The target is a DUF3795 domain-containing protein from Methanobacteriaceae: MKMPEKIDNMMFAPCGMNCKLCIKHISKSNPCPGCLIDSPNKTKNALKCKIKKCLETKRVKYCGRCSEFPCKLMKKQDKNYKKRYNYSTLDNAKRITYTGINRIMLEDKLNWECPSCGGIISIQERVCSDCGLNKED

The starting nanobody, numbered sequentially rather than by an antibody scheme: QVQLVESGGGLVQPRGSLRLSCAASGFTSEIRATSWYRQAPGKEREMVSTIGFELGRTNYSDSVKGRFTISRDNAKNTVYLHMNSLKPEDTAVYYCNARLGRSSPWGQGTQVTVSS

Predicted complex (target, then binder):
Amino acid sequence: MKMPEKIDNMMFAPCGMNCKLCIKHISKSNPCPGCLIDSPNKTKNALKCKIKKCLETKRVKYCGRCSEFPCKLMKKQDKNYKKRYNYSTLDNAKRITYTGINRIMLEDKLNWECPSCGGIISIQERVCSDCGLNKED
Amino acid sequence: QVQLVESGGGLVQPRGSLRLSCAASGFTSEIRATSWYRQAPGKEREMVSTIGFELGRTNYSDSVKGRFTISRDNAKNTVYLHMNSLKPEDTAVYYCNARLGRSSPWGQGTQVTVSS
């Protein structure tokens, strides 16, 4: 999947995940449309997400704008993503307040676009989805 | 925490075949993708093939498409490169590289020589 000219802001999950960078979204078959899209094609984990259900109850669009931020749910998810992928959803969720979503999406395009072919590099695999080249650190 | 050992290299005639192995040890459950790279004398290291572990996606450089196949045996923590229709241009040291969230270890390499 090629990196778009501009990442749609709807791809920024309330929990701080950028769904454009998710391996399930860039899949060739049955791609996940993103956490904010109402679709049965989401992964089981996306459909059962406790953080999304919490935000609906609290009527807050992003966890970084919640009065309880950073809560236990966010800290638990962040610990898992850091361990597995070296990626902080909590730091991204916090950036909504200080950096803003337009800048976040621009920076993610620059950091996660494959320099060789313009494909998307996933946070899970850290290789280009189109050419297989390693992400530069 | 993860060590990689390549094997299966050697001297082979043109149009011959080899199977390279990349055996992983240590915290192998944390590996998310494995790639084969190669480096010929006086040249930069180049990507040959990659396998992603989440969906089993495979990628190949244009120079090896249709001739090389990457595969994974999860039970043995081993990634293979099946090399067919070998050419003198395939002569290089072949390295495997594992992608973990915090690190990207390399093996020490295995020499493949295709006689001219």

All structures and outcomes here are computed predictions, not assay measurements.

## Step 1: positions 52, 59 and 102

The binder first takes p.Gly52Glu/p.Asn59Arg/p.Arg102Ser. In CDR2, Gly52 grazes target Glu125, while Asn59 hydrogen-bonds to the backbone of target Asp130 and lies against Cys131 and Gly132. In CDR3, Arg102 brushes target Lys82 and Asn86.

The variant is far less likely to bind, by the model, and cannot be placed reliably. A glutamate may crowd and repel target Glu125, but no mutation is isolated. The starting design remains the reference, the best so far.

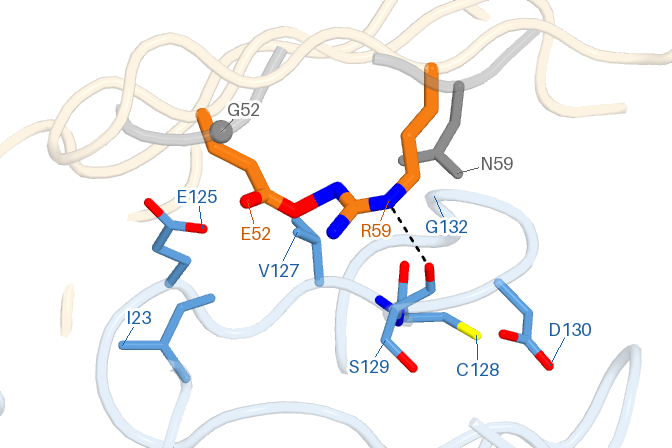
Binder p.Gly52Glu/p.Asn59Arg near target Glu125, Asp130 and Gly132, with old side chains gray, new ones orange and target residues blue. Only one of the repeated predictions is pictured each time, with dashes for its possible hydrogen bonds; a bond that most other predictions lack is treated as absent in the text.

## Step 2: positions 50, 101 and 102

Next is p.Thr50Tyr/p.Gly101Asn/p.Arg102Lys. Thr50 in CDR2 rests on target Val127 and Gly132, hydrogen-bonding to the latter's backbone. The binder's Gly101 backbone bonds to target Asn86, which Arg102 skims.

The set is predicted to be harmful and is dropped. No dependable pose emerges, though tyrosine is plausibly too large for threonine's place.

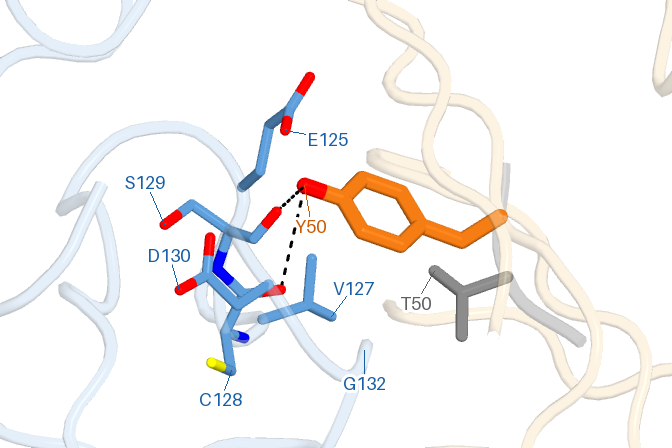
Binder p.Thr50Tyr beside target Val127 and Gly132.

## Step 3: positions 101 and 102

With p.Gly101Ser/p.Arg102Lys, only the two CDR3 residues beside target Asn86 change.

This pair is predicted to be helpful and becomes the reference. Ser101 sits against target Tyr85 and Asn86, and Lys102 against Asn86. Binder Arg32 gains a hydrogen bond to the target's Arg84 backbone, though binder Tyr37 loses some contact with target Asn134. A closer CDR3 fit may explain the gain, which belongs to the pair.

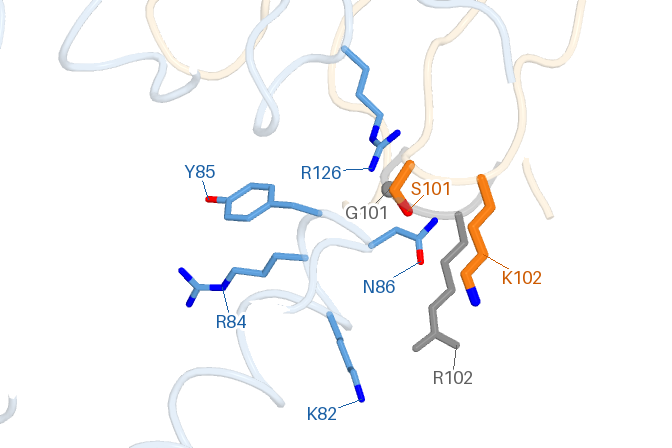
Binder p.Gly101Ser/p.Arg102Lys with target Tyr85 and Asn86.

## Step 4: position 59

The mutation p.Asn59Lys replaces a residue that now hydrogen-bonds to the backbones of target Ser129 and Asp130.

By the model, the variant is more likely to bind, so it is carried forward. Lys59 keeps the Ser129 bond and lies along target Asp130, Cys131 and Gly132. Its longer chain probably covers this loop better, outweighing the like charge of nearby target Lys28.

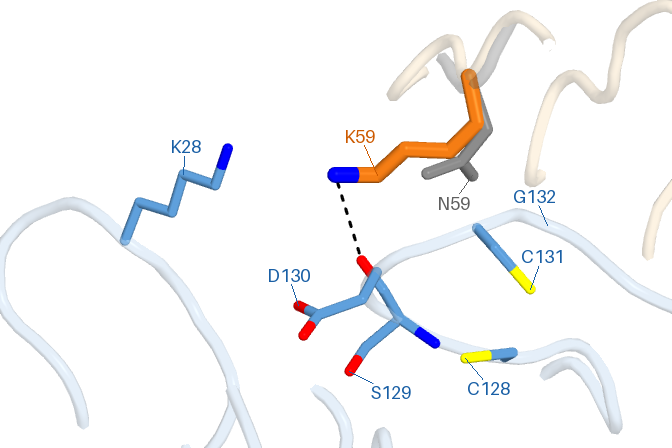
Binder p.Asn59Lys with target Lys28 and Ser129 through Gly132.

## Step 5: positions 101 and 102

In p.Ser101Tyr/p.Lys102Thr, both outgoing residues contact target Asn86, and the serine also meets Tyr85 and Arg126.

The change is predicted to be harmful, and the reference stands. Tyr101 adds a hydrogen bond to the target's Arg84 backbone, but Thr102 hardly reaches Asn86, and binder Arg32, Tyr37 and Leu55 lose contacts. Accommodating the ring may cost fit elsewhere, or the lysine may be missed.

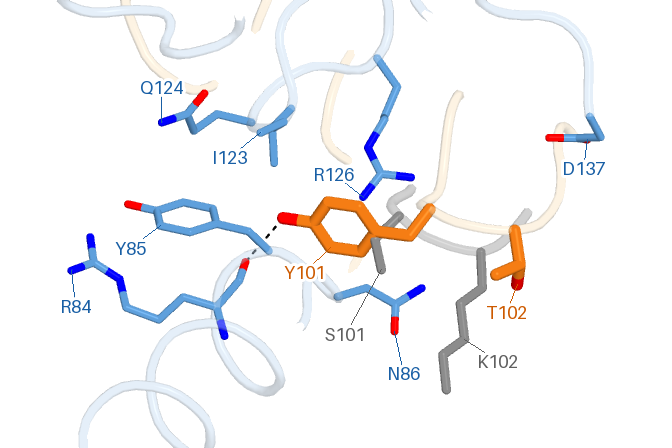
Binder p.Ser101Tyr/p.Lys102Thr among target Arg84, Tyr85, Asn86 and Arg126.

## Step 6: position 97

Here p.Asn97Arg replaces a CDR3 residue hydrogen-bonded to target Asn134.

The mutation is predicted to be helpful and joins the reference. Arg97 lies against Asn134 and forms a salt bridge with target Glu136, while binder Ser35 picks up a bond to Asn134. Arginine's reach and positive charge likely suit the target's acidic C-terminus.

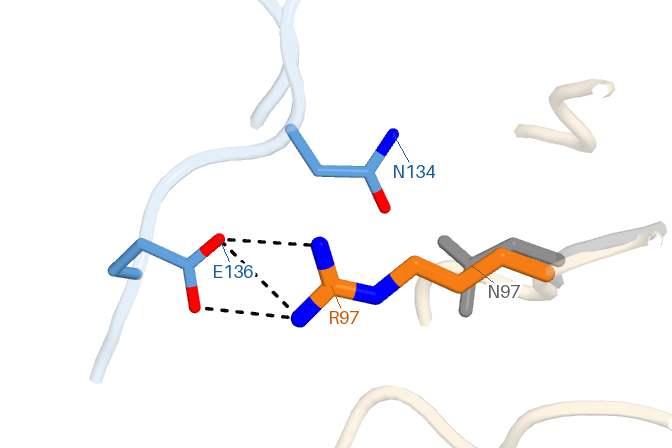
Binder p.Asn97Arg with target Asn134 and Glu136.

## Step 7: position 99

Also in CDR3 is p.Arg99Phe. Arg99 contacts target Arg126, Val127 and Asn134, bonds to the Lys135 backbone and forms a salt bridge with Asp137.

Binding becomes far less likely, by the model, and arginine stays. The variant has no trustworthy pose, presumably because phenylalanine can supply neither polar interaction.

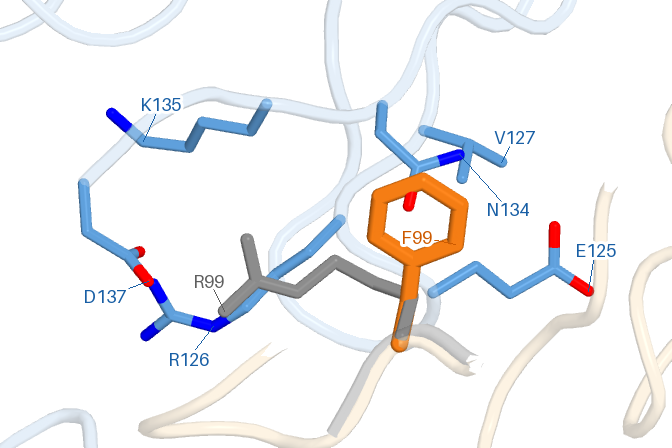
Binder p.Arg99Phe, laid onto the earlier design's pose, near target Arg126, Lys135 and Asp137.

## Step 8: positions 50 and 52

The pair p.Thr50Ser/p.Gly52Phe trims the threonine resting on target Val127 and Gly132 and enlarges the glycine beside target Glu125.

It is predicted to be very harmful and is discarded. The model settles on no clear arrangement. There may be no room for a ring at 52, although losing threonine's methyl group could also matter.

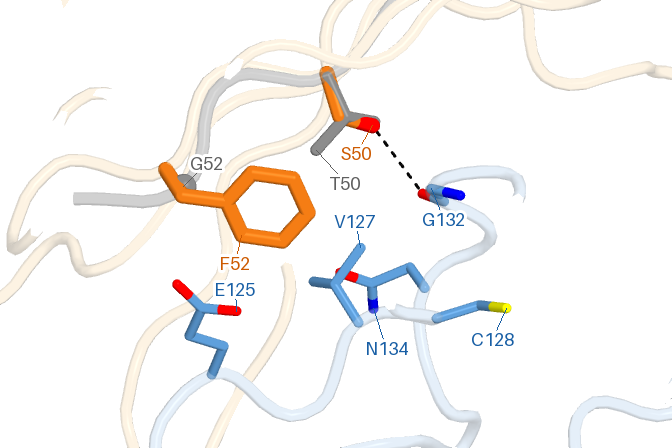
Binder p.Thr50Ser/p.Gly52Phe near target Glu125, Val127 and Gly132.

## Step 9: positions 52 and 101

With p.Gly52Leu/p.Ser101Asn, the same glycine changes alongside the serine touching target Tyr85, Asn86 and Arg126.

The model rates this variant far less likely to bind, so neither mutation is kept. Leu52 contacts target Glu125 and Val127, but binder Ala33 and Thr50 lose Val127. Asn101 bonds to the backbones of target Lys83 and Arg84, and the Arg126 bond is gone. Leucine may act as a wedge, consistent with the other replacements of Gly52, though none is tested alone.

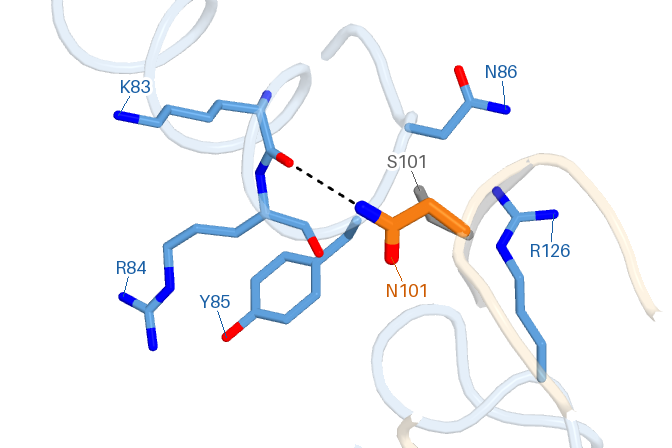
Binder p.Ser101Asn with target Lys83, Arg84, Tyr85 and Arg126.

## Step 10: positions 34, 57 and 100

The set p.Thr34Met/p.Arg57Lys/p.Leu100Phe spans all three CDRs. Thr34 has no steady target contact, Arg57 skims target Ser27 and Ser29, and Leu100 grazes target Arg126.

Together they are predicted to be helpful, and all enter the reference. The new side chains remain just as peripheral, although binder Arg32 gains a bond to the target's Gln124 backbone. The direct contacts do not explain this result.

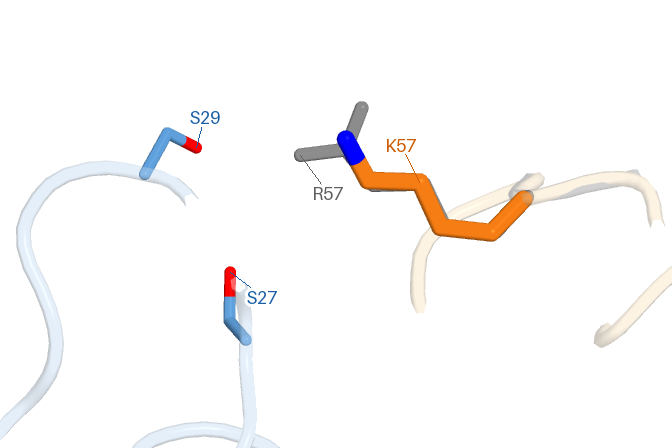
Binder p.Arg57Lys near target Ser27 and Ser29.

## Step 11: positions 32 and 54

Next comes p.Arg32His/p.Glu54Tyr. Arg32 in CDR1 touches target Tyr85, Gln124 and Glu125, close to the positive Arg84. Glu54 in CDR2 lies against target Ile23, Gln124 and Glu125.

This variant is less likely to bind, by the model, and is set aside. His32 keeps similar partners and bonds to the target's Arg84 backbone. Tyr54 trades target Ile23 for Tyr85, and binder Leu55 loses its backbone bond to Glu125. Disturbing CDR2 may cost more than relieving the charge repulsion gains.

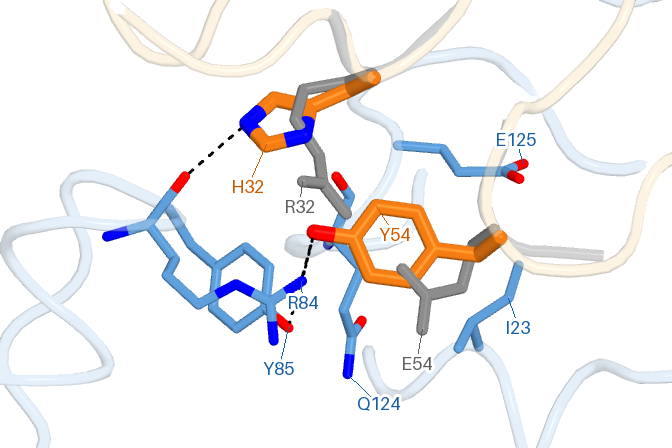
Binder p.Arg32His/p.Glu54Tyr among target Ile23, Arg84, Tyr85 and Glu125.

## Step 12: position 59

The reversion p.Lys59Asn removes the lysine running along target Ser129 to Gly132.

It is predicted to be harmful, so lysine remains. Asn59 bonds to the target's Asp130 backbone but no longer lies against that residue. This agrees with step 4 and suggests that the longer side chain fits better.

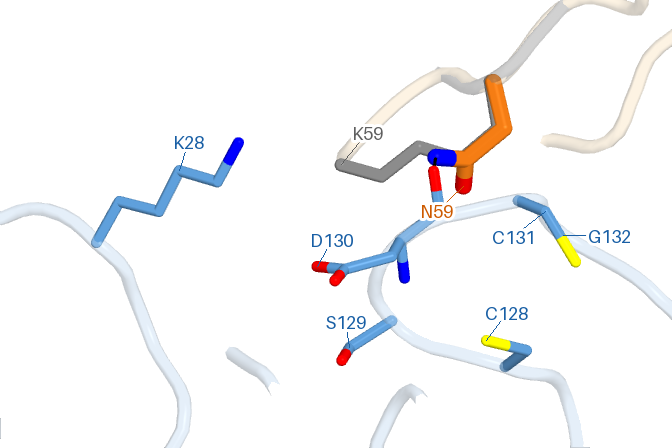
Binder p.Lys59Asn beside target Ser129 through Gly132.

## Step 13: positions 30 and 97

In p.Glu30Leu/p.Arg97Tyr, both outgoing residues form salt bridges: Glu30 in CDR1 with target Arg84, and Arg97 with target Glu136.

By the model, binding is less likely, and the reference is unchanged. Leu30 only brushes Arg84, while Tyr97 retains just the contact with target Asn134. The lost charge pairs are the probable cause, in unknown proportions.

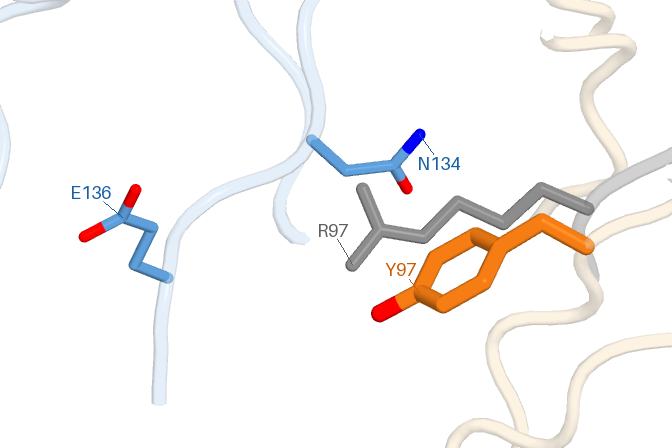
Binder p.Arg97Tyr with target Asn134 and Glu136.

## Step 14: positions 97 and 101

The pair p.Arg97Asn/p.Ser101Arg changes the partner of target Glu136 and the serine against target Tyr85 and Asn86.

It is predicted to be strongly harmful and is not kept. Asn97 bonds to target Asn134 without the salt bridge, and Arg101 only grazes target Lys83, Asn86 and Arg126. Undoing step 6 probably contributes, as may placing a long cation among basic residues.

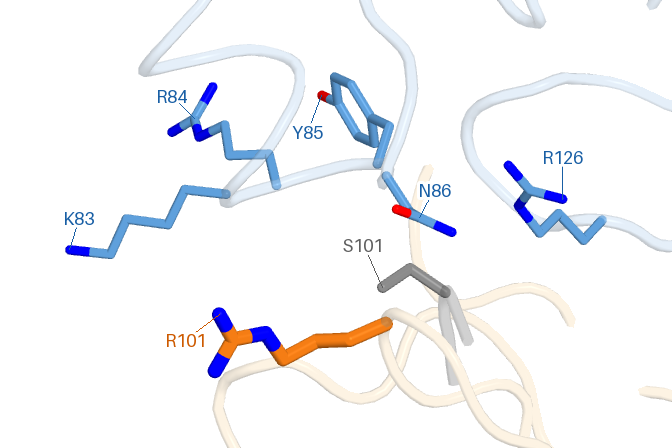
Binder p.Ser101Arg near target Lys83, Asn86 and Arg126.

## Step 15: positions 30 and 32

With p.Glu30Trp/p.Arg32Phe, aromatics replace the CDR1 glutamate paired with target Arg84 and the arginine touching target Tyr85, Gln124 and Glu125.

The model finds the variant much less likely to bind, and it is dropped. No reliable complex is available to inspect, but this largely polar patch may need polar partners.

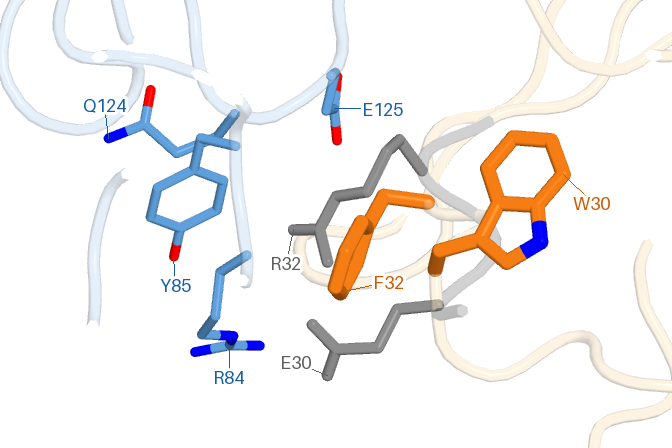
Binder p.Glu30Trp/p.Arg32Phe, laid onto the earlier design's pose, near target Arg84, Tyr85 and Glu125.

## Step 16: positions 35, 99 and 102

Here the mutations are p.Ser35Ala/p.Arg99Gly/p.Lys102Phe. Ser35 in CDR1 lightly touches target Gly132 and Asn134, Arg99 engages target Arg126, Asn134, Lys135 and Asp137, and Lys102 rests on target Asn86.

The combination is predicted to be very harmful, leaving the reference in place. Its pose is uncertain. Given step 7, losing Arg99 is the leading suspect.

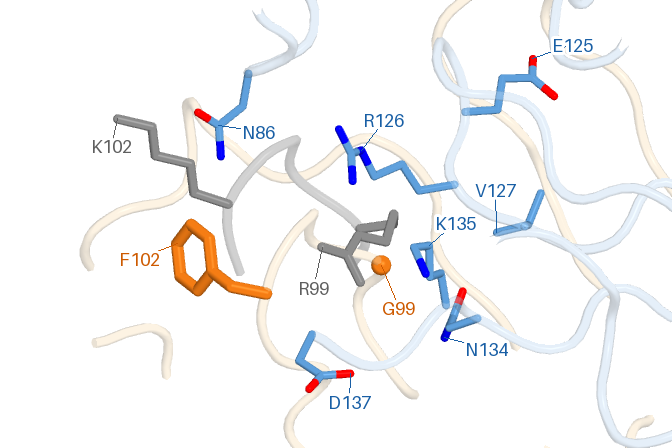
Binder p.Arg99Gly/p.Lys102Phe with target Asn86, Asn134 and Asp137.

## Step 17: position 55

The mutation p.Leu55Gly removes a CDR2 side chain lying against target Ile23.

This alone makes the design far less likely to bind, by the model, so leucine stays. Gly55 keeps the backbone bond to target Glu125, but both it and binder Glu54 lose Ile23. Leucine likely provides a hydrophobic anchor, and glycine may also loosen the loop.

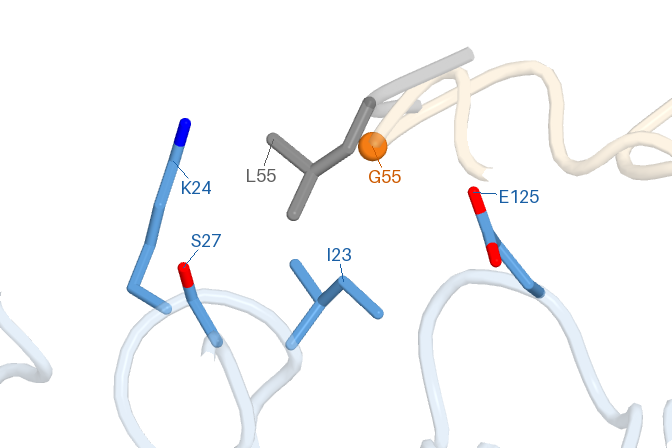
Binder p.Leu55Gly near target Ile23 and Glu125.

## What the target wants

The best design is the reference from step 10, far more likely to bind than the start, by the model, and with a confidently predicted interface. It carries p.Thr34Met/p.Arg57Lys/p.Asn59Lys/p.Asn97Arg/p.Leu100Phe/p.Gly101Ser/p.Arg102Lys.

Its sequence: QVQLVESGGGLVQPRGSLRLSCAASGFTSEIRAMSWYRQAPGKEREMVSTIGFELGKTKYSDSVKGRFTISRDNAKNTVYLHMNSLKPEDTAVYYCRARFSKSSPWGQGTQVTVSS

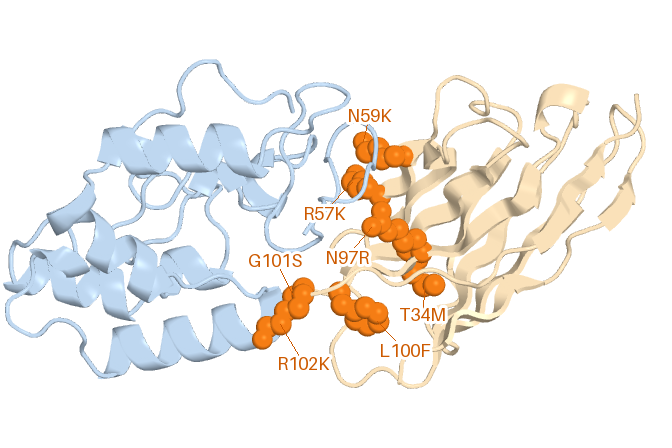
The final complex, with the target pale blue, the binder pale orange and side chains that differ from the start as orange spheres.

The predictions favor long, positive side chains at binder positions 97 and 99, facing target Glu136 and Asp137. They also favor lysine at 59 along the target's Ser129 to Gly132 loop, and hydrophobic leucine at 55 against target Ile23. Single mutations support each of these choices.

Less certainly, because the evidence comes from combined mutations, they favor keeping the binder small at Thr50, Gly52 and Ser101, and polar at Glu30, Arg32, Glu54 and Lys102. They argue against adding bulk at the small positions or trading salt bridges for hydrophobic side chains. Even a residue that gains contacts of its own can come with a poorer predicted fit overall.